User: The target is Tetratricopeptide repeat protein, from Actinomycetes.

Target sequence: MTHTTLAEEYRRGTLFFEAQDFAGAARILAGVVAEEPRNLAARLLLARAYFHSAQLRHAETELRTVLAQDPVEPYAHMVLARTLERQNRLEEAGTHRRQAAALTGGEPTTP

Starting minibinder: MSLEPLLEEARKKAIKELAKKFPKIAKDPKLAEKVVKLAMKRLKGAEFESKEEFKQTTRIFVFLVMREEEELLAQ

Predicted starting complex, target first:
Amino acid sequence: MTHTTLAEEYRRGTLFFEAQDFAGAARILAGVVAEEPRNLAARLLLARAYFHSAQLRHAETELRTVLAQDPVEPYAHMVLARTLERQNRLEEAGTHRRQAAALTGGEPTTP
Amino acid sequence: MSLEPLLEEARKKAIKELAKKFPKIAKDPKLAEKVVKLAMKRLKGAEFESKEEFKQTTRIFVFLVMREEEELLAQ
């Protein structure tokens, strides 16, 4: 086996995520974002892996990093809102839910 | 609360922020005005819980419209 690329690591993280090994996916994807800090697709998937593995503070950190670089991603706003709701931070969550709704013209966003 | 004074305040602030993030396009006052007007149009009818939420959401929509304009220019 030769050198593993970041693209291969991203695909491996995706496979772990699809297999619902969310902690494993997070571990792999954290390595990808460490090497490519501006890879928003990998960072968003990492945030989702943290969310589904109940690492809510980690998920929040990654989602805010995504939104700092792409503030118009309605899915990231919605996942952040759900992350905040699970932490009982309902007013903050409401802000992101309203922003997601405004970005999609009021249509629901499927998780 | 009337949104007209908030909209004018937000418009002026968005133009300043646009100039910081998109110097090439923000130096074109006609494009800058177009972007801000389109962003405000998309916010029409939206409800906000605070002035800060309104300002944050306005910046989001300025970014959105700016990205859309860049995509149209790239076609």

Nothing here is measured in a lab; every structure and effect is a computed prediction. What's the likely effect of Ala46Leu in the binder?

Expert: Likely a gain in binding. Ala46, in a loop, has no steady target contact, whereas leucine reaches the target's Ala102. That hydrophobic contact may outweigh the packing lost between the binder's Thr57 and Ile60 and the target's Gln99 and Pro71, respectively. This variant becomes the reference, the best design so far, on which further mutations are made.

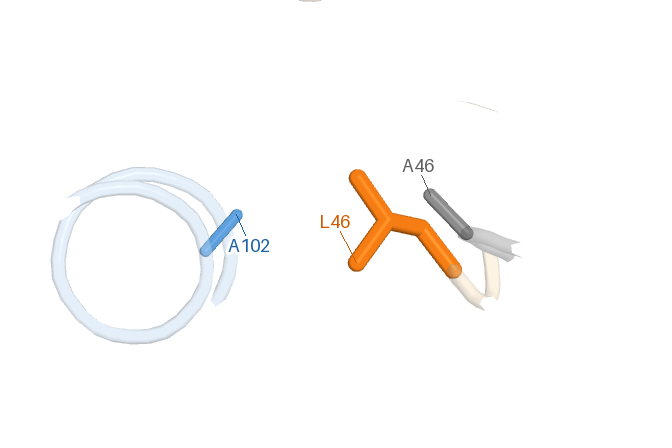
Ala46Leu beside the target's Ala102, with the old side chain gray, the new one orange and the target blue. These views use one predicted model apiece and draw its polar contacts as dashes; the discussion ignores those that don't recur across predictions.

User: Is the Phe61Asp variant a stronger binder than the reference, or a weaker one?

Expert: A far weaker one, by prediction. Phe61, on helix 4, rests against the target's Ala102 and Leu103; with aspartate, the binder cannot be placed reliably. Burying a charge against this nonpolar patch is probably costly. The reference stands.

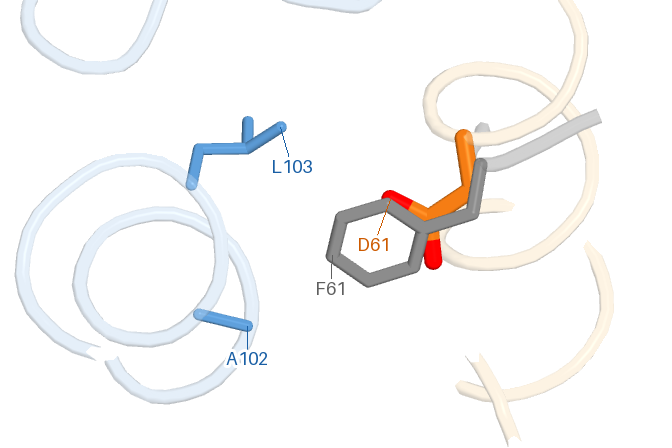
Phe61Asp, overlaid on the reference pose, with the target's Ala102 and Leu103.

User: Are Arg59Lys and Phe61Met together favourable or unfavourable for binding?

Expert: Favourable in the prediction, so both enter the reference. Position 59, on helix 4, makes no steady target contact with either side chain. Met61 keeps the contact with the target's Ala102 but loses Leu103. Flexible, nonpolar methionine plausibly suits this patch, though neither mutation can be credited alone.

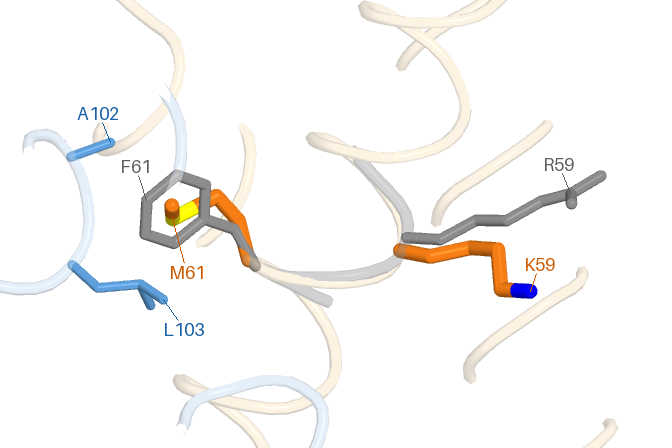
Phe61Met and Arg59Lys with the target's Ala102 and Leu103.

User: Does Pro5Glu reduce how well the binder holds onto the target?

Expert: Yes, the predicted hold is reduced. Neither residue at this helix 1 position steadily touches the target, so the contacts don't explain the loss. Pro5 stays.

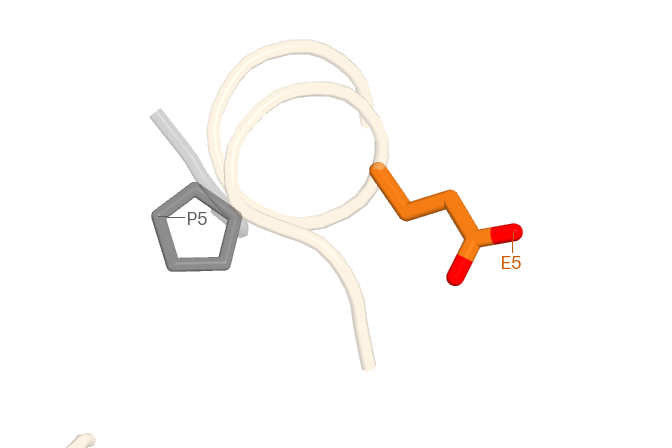
Pro5Glu, with the old binder overlaid on the new pose and no target residue close enough to draw.

User: Does Glu49Phe leave binding intact?

Expert: No, it impairs predicted binding. Glu49, in a loop, lies against the target's Arg98. Phenylalanine keeps that contact and adds the target's Glu91, perhaps a poor partner for a nonpolar ring. Touching more of the target need not help, and Glu49 is kept.

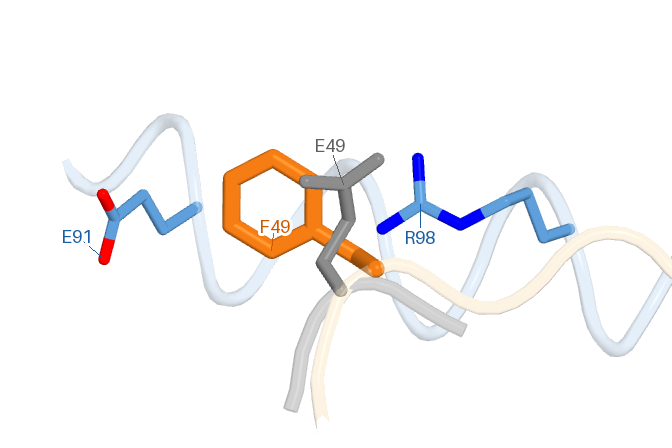
Glu49Phe with the target's Glu91 and Arg98.

User: What's the likely effect of Arg11Ala?

Expert: Likely a gain in binding, and it joins the reference. Position 11, on helix 1, has no steady target contact before or after, but the binder's Met61 now reaches the target's Leu103. The benefit may be indirect, through a shift in how the binder sits.

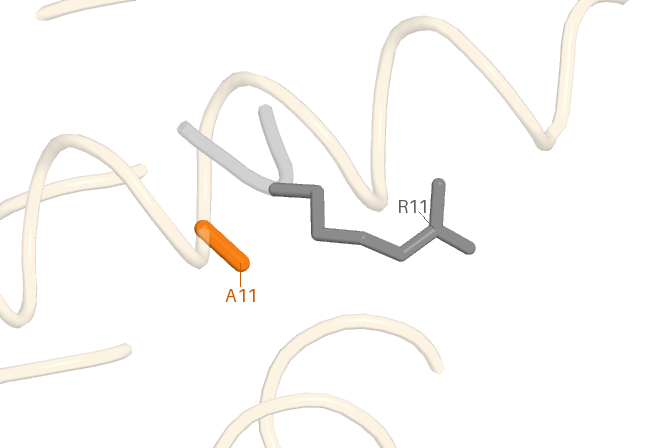
Arg11Ala, with the old binder overlaid on the new pose and no target residue close enough to draw.

User: Do Phe63Trp and Arg67Lys together make a stronger binder or a weaker one?

Expert: Neither; it is predicted to bind about equally, so the reference is unchanged. Both sit on helix 4. Tryptophan covers the target's Pro71 and Val72, as phenylalanine does in the reference. Lysine loses Arg67's salt bridge to the target's Asp70, only grazing that residue and Val72. Both mutations may be tolerated, or their effects may cancel.

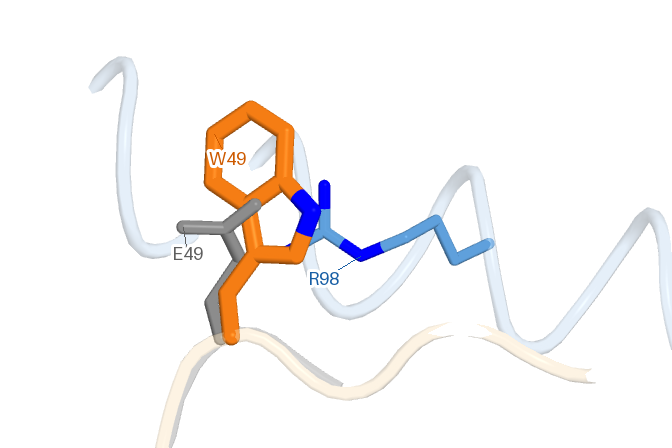
Glu49Trp with the target's Arg98.

User: Taken on its own against the same reference, is Glu49Trp favourable or unfavourable?

Expert: Neither; it looks neutral in the prediction. Tryptophan lies against the target's Arg98 as glutamate does, without phenylalanine's added contact with the target's Glu91. A negative charge at position 49 therefore seems dispensable. Like the Phe63Trp and Arg67Lys pair, it is not carried forward.

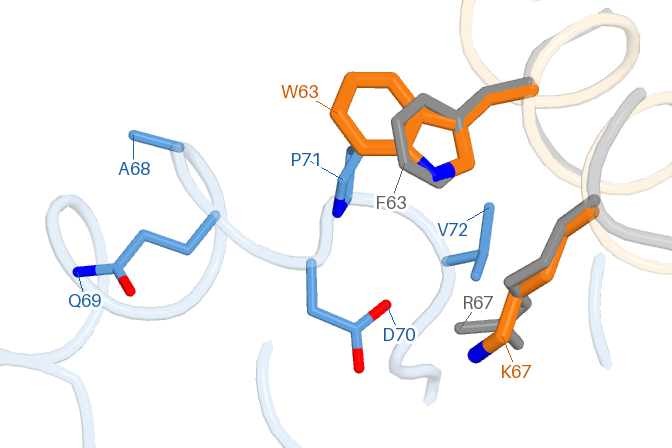
Phe63Trp and Arg67Lys with the target's Asp70, Pro71 and Val72.

User: Does Thr57Val loosen the binder's hold?

Expert: Yes, the predicted hold is greatly reduced. In the reference, Thr57 on helix 4 rests against the target's Gln99 and hydrogen-bonds to it. With valine, no dependable bound arrangement emerges. Valine is nearly the same size but lacks the hydroxyl, which suggests that the hydrogen bond matters. Thr57 stays.

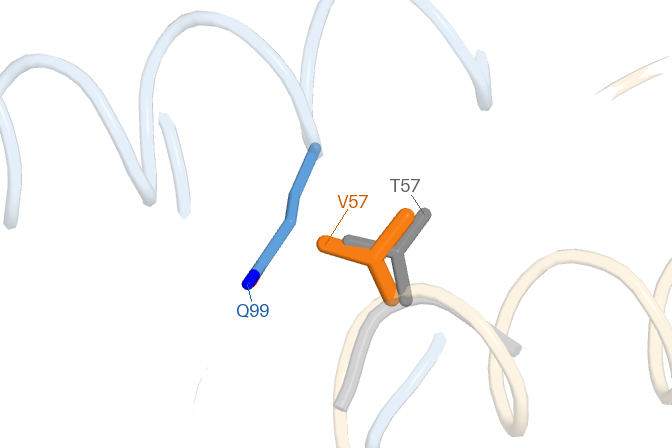
Thr57Val with the target's Gln99.

User: Does Phe63Leu leave binding intact?

Expert: No, it severely impairs predicted binding. Leucine still meets the target's Pro71 and Val72, so the contacts alone don't explain the drop. Aromatic rings often stack well on proline, which could be why phenylalanine and tryptophan serve better. Phe63 is kept.

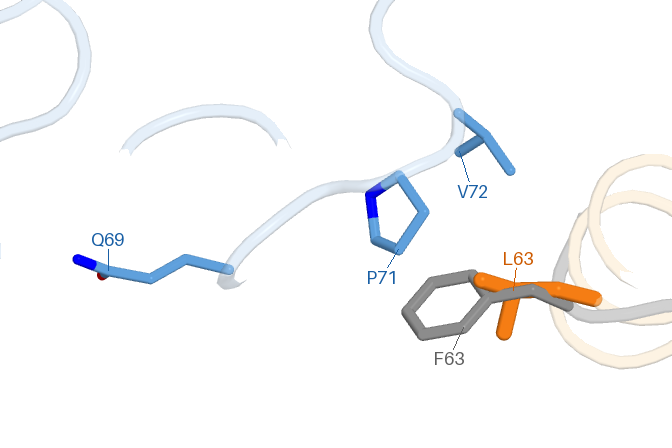
Phe63Leu with the target's Gln69, Pro71 and Val72.

User: What's the likely effect of Glu53Gln?

Expert: Likely a large loss in binding. Glu53, on helix 4, packs against and hydrogen-bonds to the target's Thr95, and forms a salt bridge with its Arg98. The glutamine variant has no convincing placement. Glutamine keeps the shape and can still hydrogen-bond, so the missing charge is the probable cause. The reference stands.

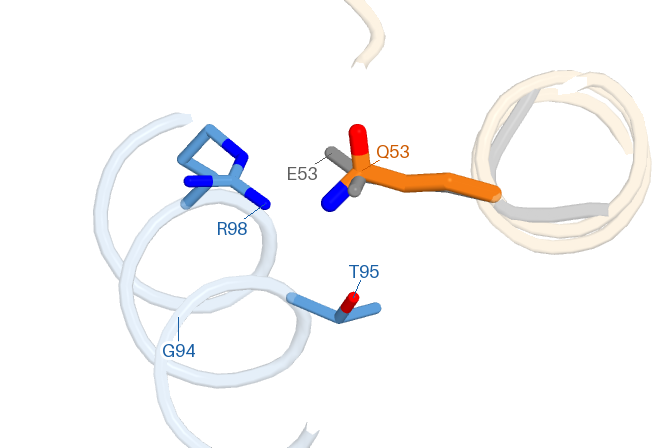
Glu53Gln, overlaid on the reference pose, with the target's Gly94, Thr95 and Arg98.

User: Is the Leu64Val variant stronger or weaker than the reference?

Expert: Far weaker, as modelled. Leu64, on helix 4, contacts the target's Val72, and the mutation leaves the binder's position uncertain. Valine is also hydrophobic, but it is shorter and less suited to helices, so it may miss the target or unsettle the helix. Leu64 stays.

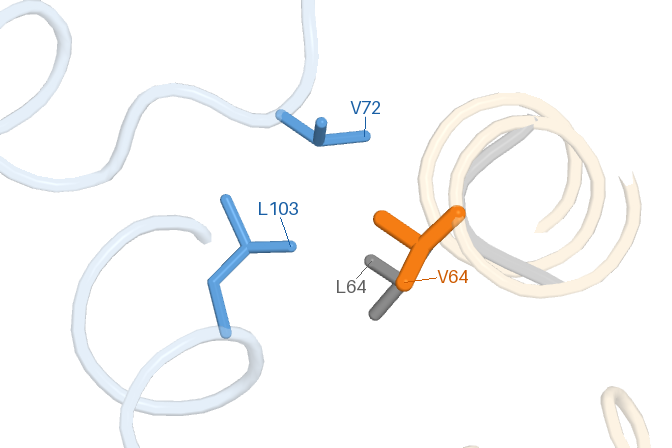
Leu64Val, overlaid on the reference pose, with the target's Val72 and Leu103.

User: State whether Glu47Phe with Phe63Ile is favourable or unfavourable.

Expert: Unfavourable for predicted binding, so neither is kept. Loop position 47 only brushes the target's Arg98 either way, and Ile63 still meets its Pro71 and Val72. The binder's Leu64 and Arg67 gain contacts with the target's Leu103 and Val72, respectively, while the binder's Leu46 loses the target's Ala102. Removing the ring at 63 may hurt again, but this round cannot separate the two mutations.

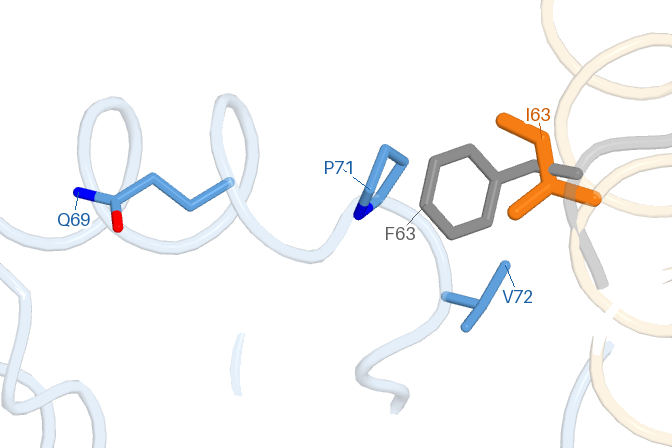
Phe63Ile with the target's Gln69, Pro71 and Val72.

User: Does Thr57Glu reduce the hold on the target?

Expert: Yes, the computed hold falls sharply. Threonine hydrogen-bonds to the target's Gln99, whereas the glutamate variant cannot be positioned with confidence. Glutamate can accept hydrogen bonds but is longer and charged. Taken with the valine result, this suggests that the site needs a side chain both small and polar. Thr57 remains.

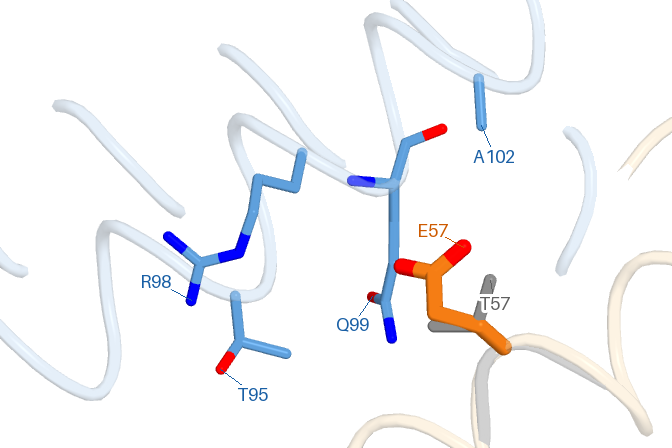
Thr57Glu, overlaid on the reference pose, with the target's Thr95, Arg98, Gln99 and Ala102.

User: Does Gln56Asn leave binding intact?

Expert: No, predicted binding is much worse. Gln56, on helix 4, lightly touches the target's Thr95 and Gln99, while the shorter asparagine grazes only Gln99. Such faint contacts hardly explain so large a loss; asparagine's poorer fit in helices may contribute. Gln56 is kept.

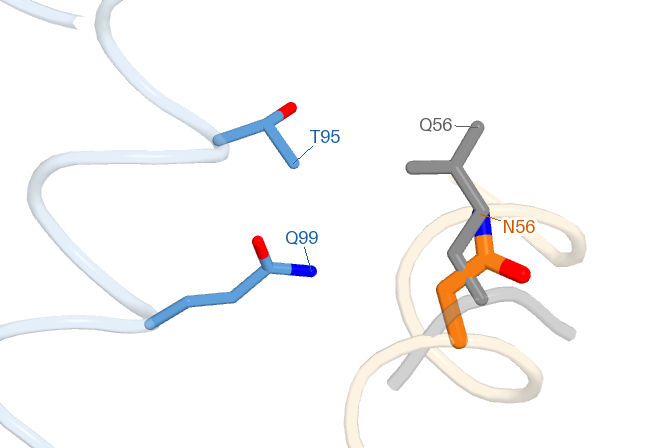
Gln56Asn with the target's Thr95 and Gln99.

User: What's the likely effect of Ile60Glu with Leu64Glu?

Expert: Likely a large loss in binding. On helix 4, Ile60 sits against the target's Gln99 and Leu103, and Leu64 against its Val72. With two glutamates, no reliable complex is predicted. Charges probably suit this largely nonpolar surface poorly, though each mutation's share is unknown. Both are dropped.

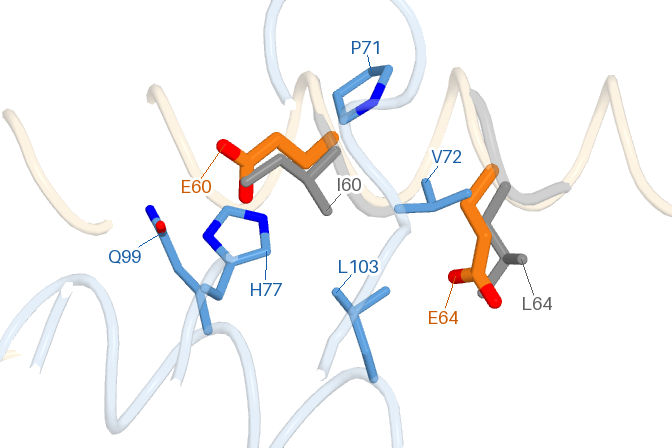
Ile60Glu and Leu64Glu, overlaid on the reference pose, with the target's Pro71, Val72, His77, Gln99 and Leu103.

User: Do Glu49Gln and Glu53Met give a stronger binder or a weaker one?

Expert: A much weaker one, by prediction, so the reference stands. Both glutamates contact the target's Arg98, and Glu53 also hydrogen-bonds to its Thr95; without them, the binder has no clear placement. The earlier single mutations point to position 53 as the likelier cause, but this round does not isolate it.

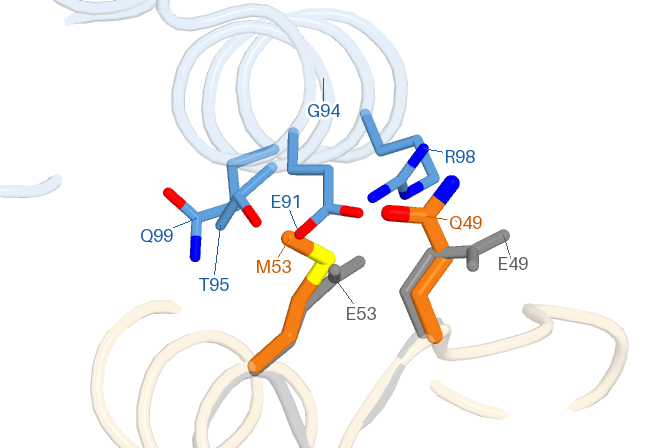
Glu53Met and Glu49Gln, overlaid on the reference pose, with the target's Glu91, Gly94, Thr95, Arg98 and Gln99.

User: Which design is best overall?

Expert: The one carrying Arg11Ala, Ala46Leu, Arg59Lys and Phe61Met. It is predicted to bind far better than the start, with a confidently modelled interface.

Its sequence: MSLEPLLEEAAKKAIKELAKKFPKIAKDPKLAEKVVKLAMKRLKGLEFESKEEFKQTTKIMVFLVMREEEELLAQ

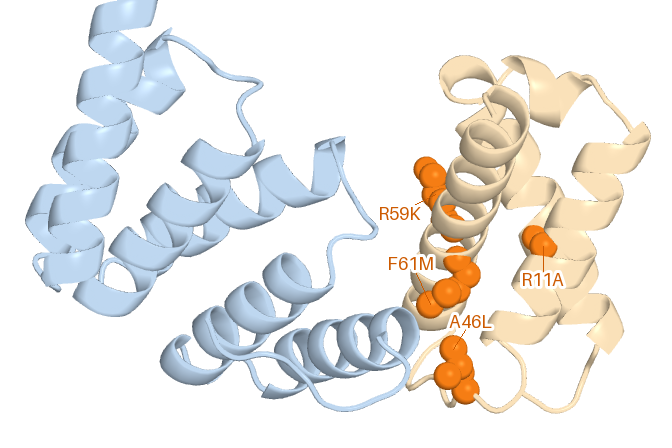
The whole final complex, with the target pale blue, the binder pale orange and side chains that differ from the start as orange spheres.

User: What does this target want from a binder?

Expert: The predictions favour an interface carried by helix 4, with a polar part and a nonpolar part. The polar part calls for a negative charge at binder position 53, facing the target's Thr95 and Arg98, and a small hydrogen-bonding side chain at 57, facing its Gln99. Glutamine is preferred to asparagine at 56.

In the nonpolar part, they favour the binder's Leu46, Ile60 and Met61 around the target's Ala102 and Leu103, an aromatic ring at binder position 63 over the target's Pro71 and Val72, and leucine at 64 against that same valine.

The edges look more tolerant. Binder position 49 accepts glutamate or tryptophan, though phenylalanine does worse, and Arg67's salt bridge to the target's Asp70 can be lost, at least alongside Phe63Trp. Away from the interface, the binder's Pro5 and Ala11 are favoured.

The predictions argue against putting acidic side chains on the nonpolar face, neutralising position 53, replacing Thr57 with a nonpolar or longer charged residue, removing the ring at 63, or shortening the side chains at 56 and 64.